The target was the sporulation protein YabP from Bacillota.

Target sequence: MADEHMPHKLCLNERRQLTMTGVTEVVSFDDTAVVLQTSLGTLIVQGKELQLKTLSLEGGQVEVDGSVSALAYEEPRQAAGWKRRLFG

Starting sequence of the 89-residue minibinder: SIYRAKILSKKEEKEFISILREALELAEKNAENEDFRELAEIIGERLKYIENGIFSSLIRHYGISQIVYRAKKYPELRKYRDKLKKVVN

Predicted complex (target, then binder):
């Protein structure tokens, strides 16, 4: 249906290629972690030598290439206003 | 090192665009090398989106990621990697 929610799907091939839809923003990126905002929550991708590619803005189609070791979703929650930490 | 998505000020957007244009010029000058030719195509496409008013994190971080990846092999790209890290953090 034509609504605000974009379908969110992902496929991981050989732990080296992660393709997905429904990505709305890139929250943060480096070669060991990619944090993406999706229509169904925040996705954290952990790995090594990660590359980020945008396949299409329509549908929020994104690819992460590299060596993927973990995928985790953070549940959406109300903004609480307490601080974010930066680690580098 | 982390490359974050933040809401950029107009000044930061101009700086980001300037860095991409410089990196594009470097990539075009070295386009006999396929790695630089491909990078030029990527950056050029990103700049076209930005010129049409599309300045989302999806557009910005694709370009950053591809510069960062190539900066591992090509030292002349490392200044752009470093400048981009400052702008988006």
């Amino acid at each position: 249906m034509a609504d605000e929610h974009m379908p969110h799907k992902l496929c991981l091939n050989e732990r080296r290629q992660l393709t997905m839809t429904g990505v709305t923003e890139v929250v943060s990126f480096d070669d060991t972690a990619v944090v993406l905002q999706t229509s169904l929550g925040t996705l954290i991708v952990q790995g090594k030598e990660l590359q980020l590619k945008t396949l299409s803005l329509e549908g929020g189609q994104v690819e992460v290439d590299g060596s993927v070791s973990a995928l985790a979703y953070e549940e959406p929650r109300q903004a609480a206003g307490w601080k974010r930490r930066l680690f580098g | 090192s982390i490359y974050r998505a933040k809401i950029l000020s107009k000044k930061e957007e101009k700086e980001f665009i300037s860095i991409l244009r410089e990196a594009l010029e470097l990539a075009e000058k070295n386009a006999e090398n396929e790695d630089f030719r491909e990078l030029a195509e990527i950056i050029g496409e990103r700049l076209k989106y930005i010129e049409n008013g599309i300045f989302s994190s999806l557009i910005r971080h694709y370009g950053i990621s591809q510069i960062v990846y190539r900066a591992k092999k090509y030292p002349e790209l490392r200044k752009y990697r470093d400048k981009l890290k400052k702008v988006v953090n």

All structures and effects on binding described here were computed from models of the complex, and none was measured.

In the first trial, the binder given L58F was predicted to bind worse than the starting design, which remained the baseline. Leu58, in the binder's third helix, had rested against target Leu57 and hydrogen-bonded through its backbone to target Thr54. With phenylalanine, no reliable binding orientation emerged, suggesting that the larger, rigid ring fitted this site poorly.

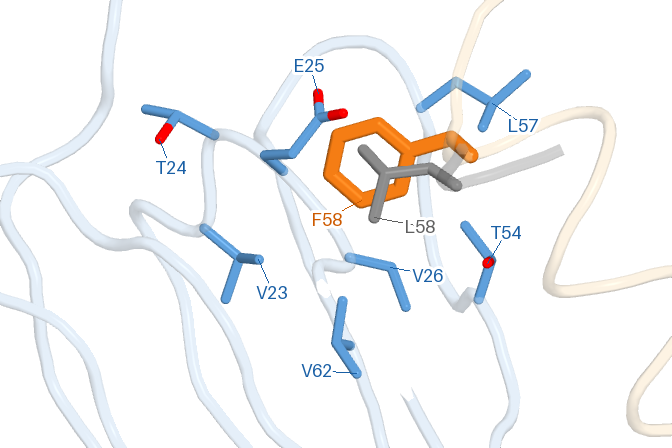
L58F near target Val26, Thr54 and Leu57, with the old side chain gray, the new one orange and target residues blue. These views use one predicted model apiece and draw its polar contacts as dashes; the text follows the consensus of the predictions, so the two can differ.

R4I/S57R/I59Y was modelled as a downgrade to binding and was discarded. Binder Ser57 had hydrogen-bonded to target Glu25 and the Val26 backbone, Ile59 had leaned on target Leu57, and Arg4 had only grazed the target. The variant could not be placed with confidence. Larger side chains at 57 and 59 may have crowded the interface, but no single mutation could be blamed.

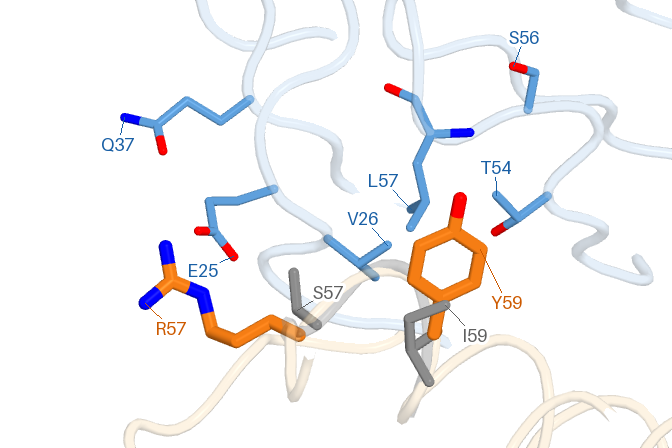
S57R and I59Y laid onto the earlier design's pose, near target Glu25, Val26 and Leu57.

For R4A, the predicted verdict was unfavorable, and the baseline stood. Arg4, in the binder's N-terminal loop, had merely brushed target Val27 and Ser28, yet shortening it left the complex without a dependable orientation. Such light contacts did not explain the result.

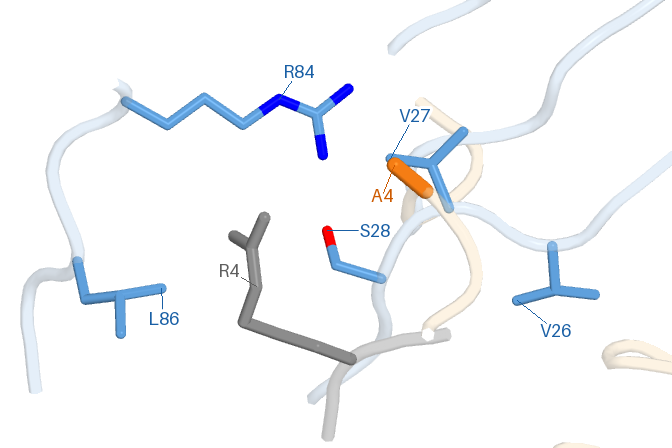
R4A laid onto the earlier design's pose, beside target Val27 and Ser28.

H61M greatly improved predicted binding and became the baseline. From the binder's third helix, both histidine and methionine lay against target Val26 and Phe29. Since the partners were unchanged, the gain probably came from a better chemical match: a flexible, nonpolar chain can mold itself to such a patch without burying the polar nitrogens of an imidazole ring.

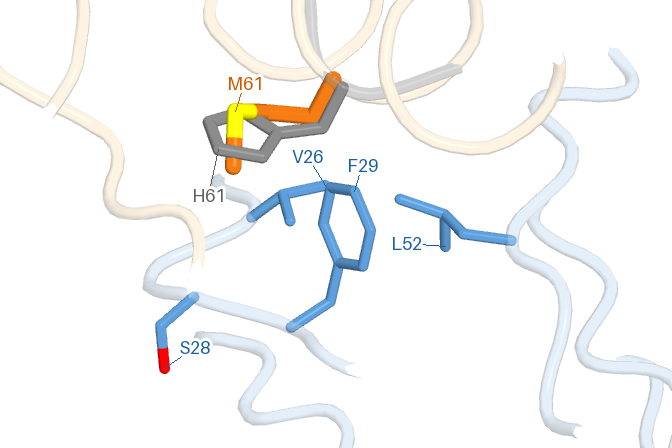
H61M beside target Val26 and Phe29.

Taken together, R46M/Y62F/Q66R appeared to disfavor binding in the model and was not kept. Binder position 46 made no lasting target contact with either side chain, and Phe62 retained the tyrosine's contacts with target Lys53 and Thr54. Arg66 still hydrogen-bonded to target Gln51, but lost the bond to the Leu52 backbone and brought positive charge close to Lys53. Binder Leu58 also let go of target Thr54 and Leu57. Repulsion or this loosening may have contributed.

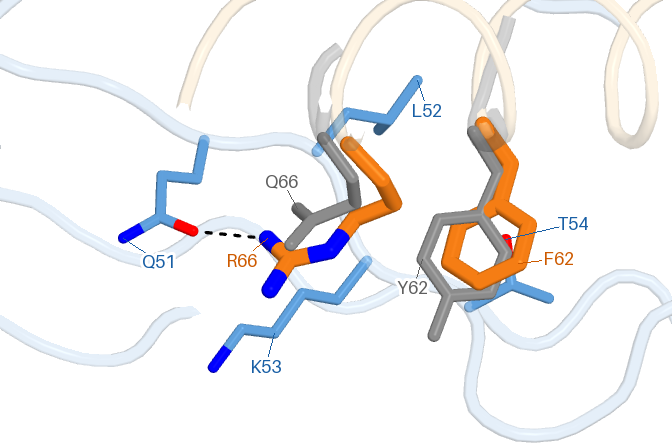
Q66R and Y62F along target Gln51, Leu52, Lys53 and Thr54.

When the binder carried Q66R alone, its predicted affinity fell sharply, so the baseline kept glutamine. Arginine preserved the hydrogen bonds to target Gln51 and the Leu52 backbone, along with the contact with Lys53. Nearby, binder Tyr62 gained contacts, while Ser57 stopped nestling against target Val26 and Leu58 lost its bond to target Thr54. The helix seemed to have settled differently, although these changes did not clearly account for so large a loss.

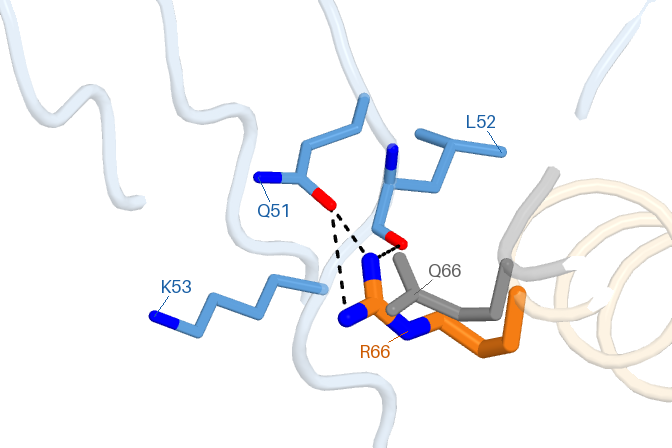
Q66R beside target Gln51, Leu52 and Lys53.

Given I2V/R4H/I59F, the binder was expected to bind much worse, and the set was dropped. In the binder's loop, position 2 moved from target Ser28 to Asp30, while His4 settled against Ser28. Phe59 met target Leu57 as isoleucine had. Side-chain contact between binder Ser57 and target Val26 disappeared, as did that between binder Gln66 and target Lys53, hinting at a less snug helix without identifying the cause.

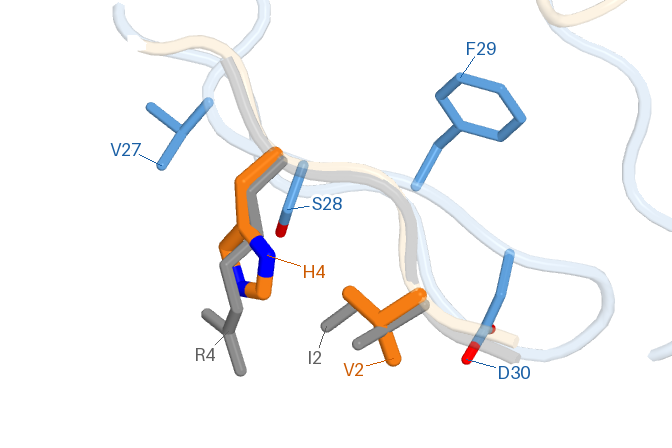
I2V and R4H near target Ser28, Phe29 and Asp30.

S65Q amounted to a large downgrade in predicted binding and was rejected. Ser65, in the binder's third helix, had fitted against target Phe29 and Leu52 while hydrogen-bonding to the Leu52 backbone. Glutamine yielded no trustworthy complex. Although it can also donate hydrogen bonds, it was probably too large for the space serine occupied.

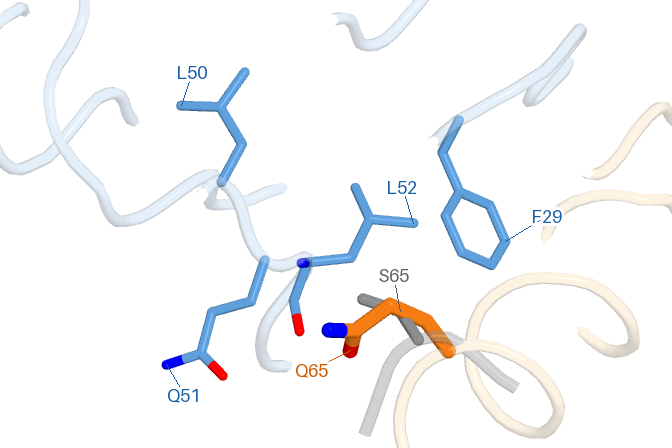
S65Q beside target Phe29 and Leu52.

With R4L/A5M/Y69L, the computed verdict was strongly unfavorable, leaving the baseline unchanged. Binder Ala5 had touched target Val27 and paired with it backbone to backbone, Arg4 had skimmed the same strand, and Tyr69 had rested on target Gln51. The variant found no convincing placement. Methionine may have obstructed the close backbone approach, though the other two mutations could equally have been responsible.

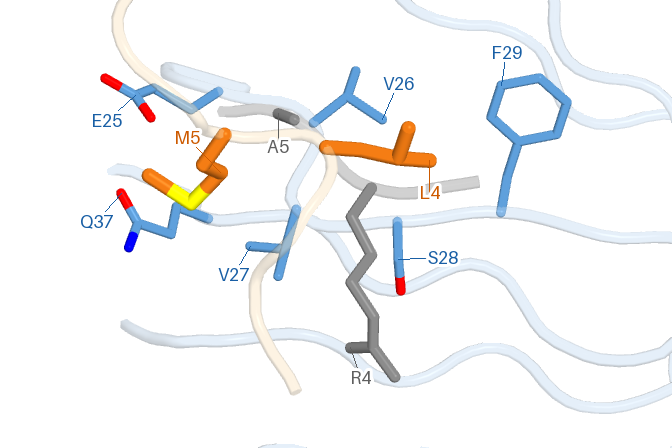
A5M and R4L along target Val26, Val27 and Ser28.

I2M/I64P/Q66E severely impaired predicted binding and was set aside. Binder Met2 reached target Phe29 and Asp30 as well as Ser28, but Pro64 gave up the isoleucine's contact with Phe29. Glu66 only brushed target Gln51, Leu52 and Lys53, losing both of glutamine's hydrogen bonds. Proline tends to disrupt helices, and a charged glutamate cannot donate to a backbone carbonyl, so either could have outweighed the added contacts.

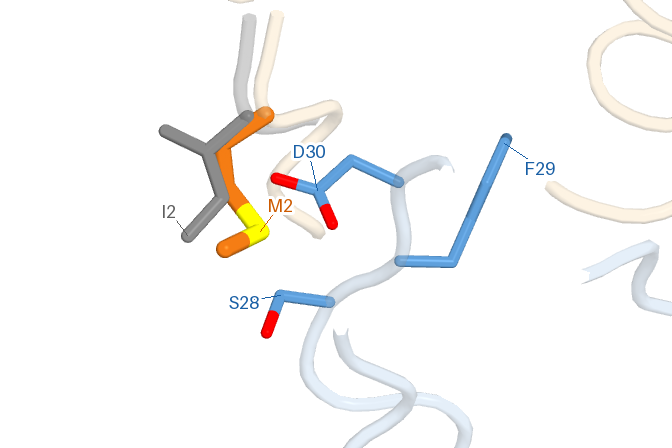
I2M beside target Ser28, Phe29 and Asp30.

Taken on its own, Y69K appeared to disfavor binding strongly in the prediction, and tyrosine was retained. Lysine still lay against target Gln51, but binder Gln66, a helical turn away, lost its hydrogen bond to that residue and its contact with target Lys53. A long, positively charged side chain may have disturbed this neighboring polar arrangement.

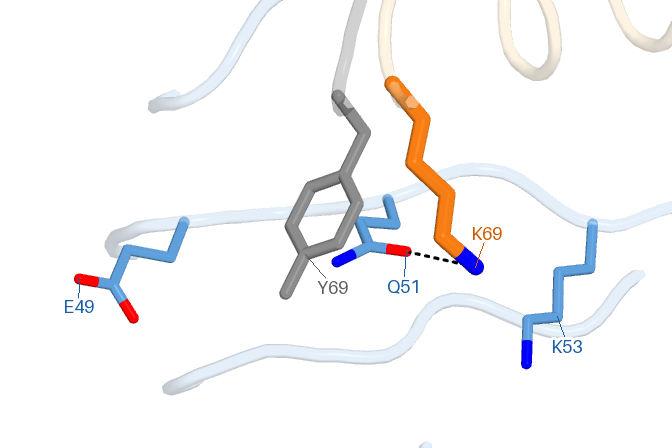
Y69K near target Glu49, Gln51 and Lys53.

When the binder carried I2Y/Y3K/M61F, its computed affinity fell, and the baseline held. Binder Tyr3 had lain on target Phe29 and paired with its backbone, whereas Lys3 only grazed target Val27 and Gln37. Position 2 left target Ser28 for a faint contact with Glu74. Phe61 kept methionine's partners, but binder Ala5 and Ile64 lost side-chain contact with target Val27 and Phe29, respectively. Displacement of the loop was a plausible cause.

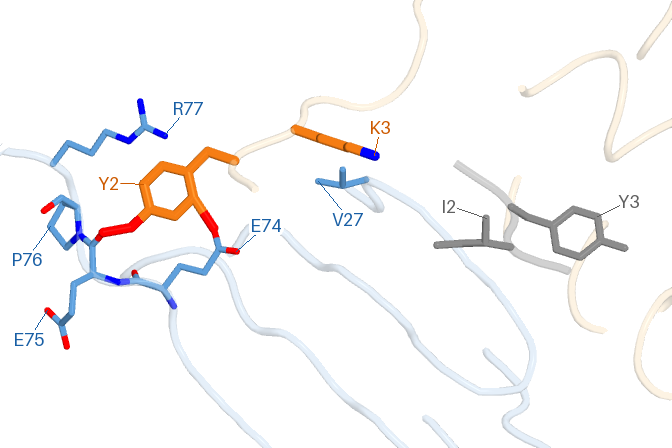
I2Y and Y3K near target Val27 and Glu74, with the old binder laid onto the new pose.

Given S1R, the binder was predicted to bind less well, so serine stayed. Both side chains, at the binder's N-terminus, made only glancing contact with target Phe29 and Asp30. Arginine formed no salt bridge with the aspartate, and the contacts offered no explanation for the decline.

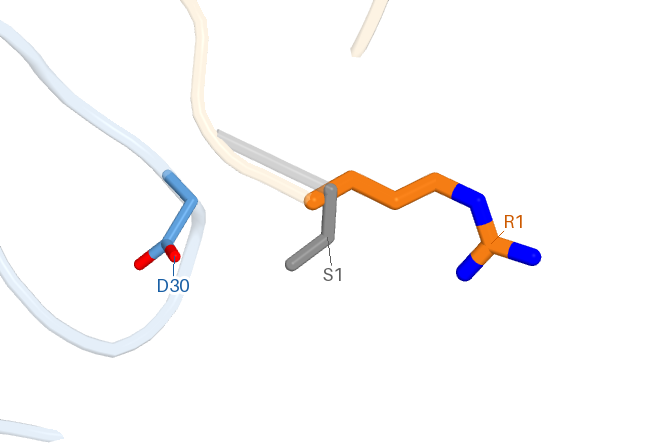
S1R near target Asp30.

S65V was modelled as a major downgrade to binding and was not adopted. As with glutamine, the complex could no longer be positioned reliably. Valine is branched and lacks the hydroxyl with which binder Ser65 could bond to the target's Leu52 backbone. Together, the two substitutions suggested that this site, against target Phe29, needed a residue both small and able to hydrogen-bond.

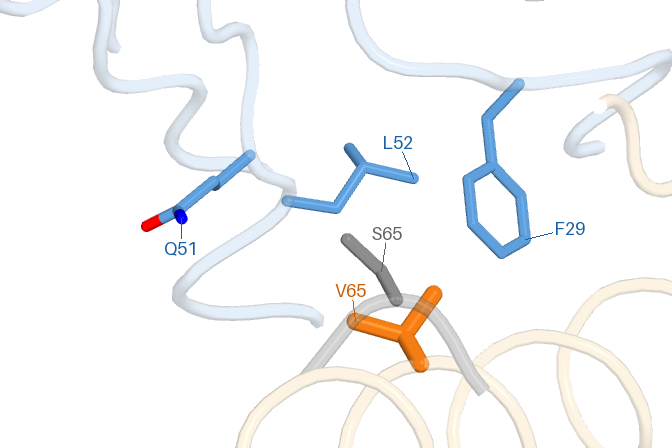
S65V beside target Phe29 and Leu52.

For I7R/G63L/Q66R, the predicted verdict was strongly favorable, and this variant became the baseline. Neither position 7 nor position 63 of the binder touched the target consistently, before or after. Arg66 kept the bond to target Gln51 and the contact with Lys53, though not the bond to Leu52. Elsewhere, binder Arg46 gained a hydrogen bond to the target's Leu55 backbone, and Leu58 lost its Thr54 bond but reached target Thr24 and Glu25, while binder Ser57 released target Val26.

Because Q66R alone had been predicted to do considerable harm, the gain apparently depended on one or both accompanying mutations. Leucine favors helices more than glycine does and may have steadied the third helix, but this was not tested separately.

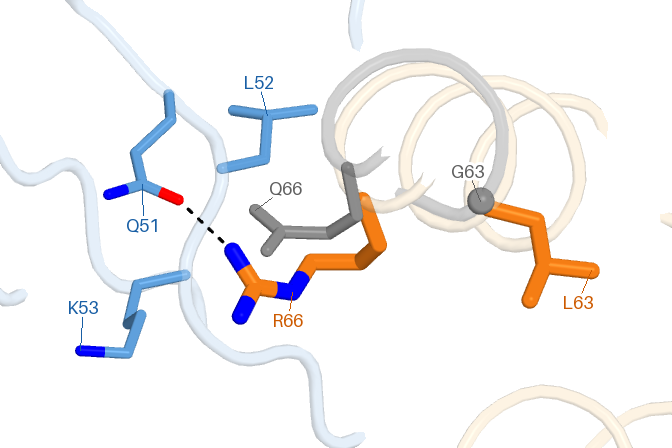
Q66R and G63L, shown with target Gln51, Leu52 and Lys53.

I2K/R46N/Y62F improved predicted binding and was carried forward as the baseline. Binder Lys2 lay on target Ser28 as isoleucine had, while Asn46 gave up arginine's hydrogen bond and only skimmed target Leu55. Phe62 added target Lys53 to the tyrosine's contacts with Leu52, Thr54 and Leu55, and binder Ser57 regained its bond to the target's Val26 backbone. A ring without a hydroxyl may have sat better on this strand, but Y62F had also been part of an unfavorable set and could not be credited alone.

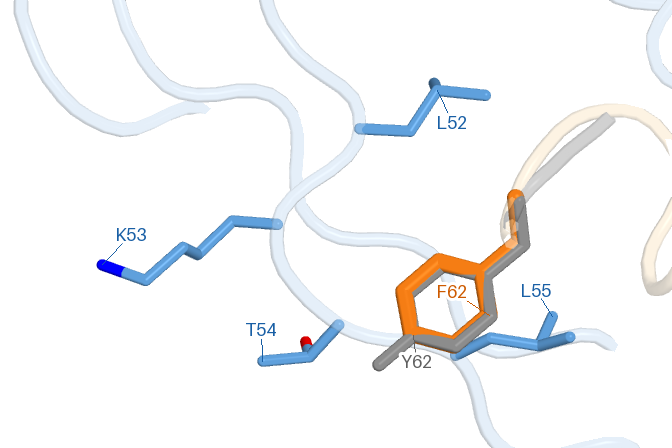
Y62F against target Leu52, Lys53, Thr54 and Leu55.

By itself, Y69T appeared roughly binding-neutral in the model, and the baseline kept tyrosine. The shorter threonine scarcely reached target Gln51, and binder Arg66 now sat near the like-charged target Lys53. The ring thus seemed dispensable in this background, suggesting that the earlier loss with Y69K might have owed more to introducing lysine than to removing tyrosine.

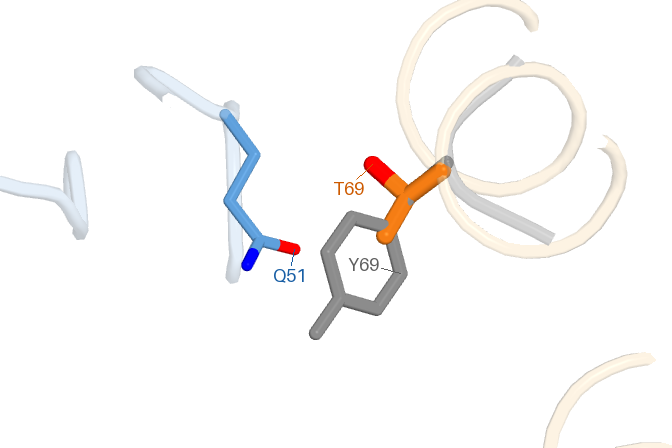
Y69T beside target Gln51.

When the binder carried M61I/F62Q/Y69Q, its predicted affinity dropped steeply, and the set was discarded. Binder Ile61 added target Leu52 to Val26 and Phe29, and Gln69 stayed on target Gln51, but Gln62 lost target Leu55. Binder Leu58 regained its bond to target Thr54 while leaving Thr24, Glu25 and Leu55. Reduced nonpolar coverage of Leu55 was a plausible cause, although the branched isoleucine may also have fitted less well.

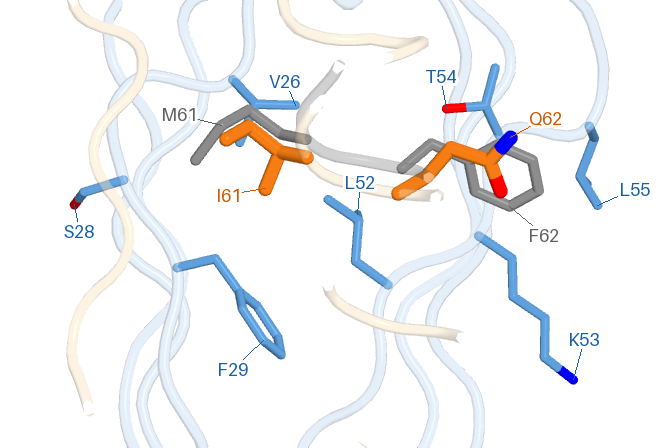
F62Q and M61I near target Val26, Phe29, Leu52 and Leu55.

The best design overall therefore carried I2K/I7R/R46N/H61M/Y62F/G63L/Q66R. It had a confidently modelled interface and was predicted to bind far better than the starting design.

Final sequence: SKYRAKRLSKKEEKEFISILREALELAEKNAENEDFRELAEIIGENLKYIENGIFSSLIRMFLISRIVYRAKKYPELRKYRDKLKKVVN

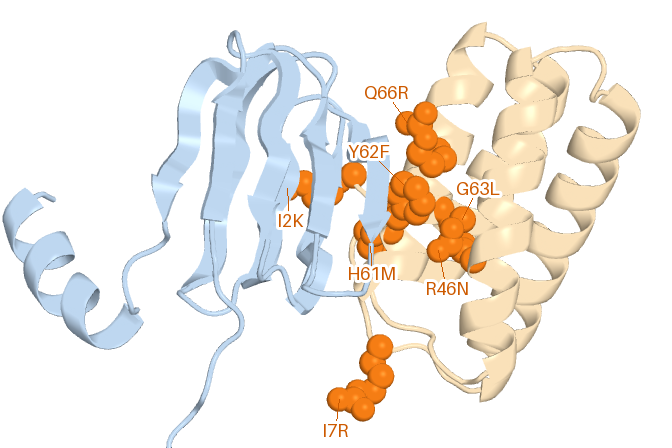
The whole final complex, with the target pale blue, the binder pale orange and side chains that differ from the start as orange spheres.

The predictions favored a binder that engaged YabP's strands with both a loop and a helix. In the loop, Tyr3 and Ala5 paired with the backbones of target Phe29 and Val27. In the helix, the best-supported preferences were flexible, nonpolar Met61 against target Val26 and Phe29, small Ser65 bonding to the target's Leu52 backbone, and leucine rather than phenylalanine at 58. Less directly, the models favored an aromatic residue at 62 over target Leu52 to Leu55, and a hydrogen-bond donor at 66 facing target Gln51, with arginine acceptable only in a suitable background. Binder Ser57 bonded to the target's Val26 backbone, Tyr49 and Ile59 covered target Leu57, Ile64 met target Phe29, and Lys72 formed a salt bridge with target Asp31.

The predictions argued against larger side chains at binder position 65, lysine at 69 (where threonine was tolerated), arginine at 1 and truncation of Arg4, despite its light contact. From combined mutations only, they also cautioned against proline in the contacting helix and against displacing the loop from its backbone pairing.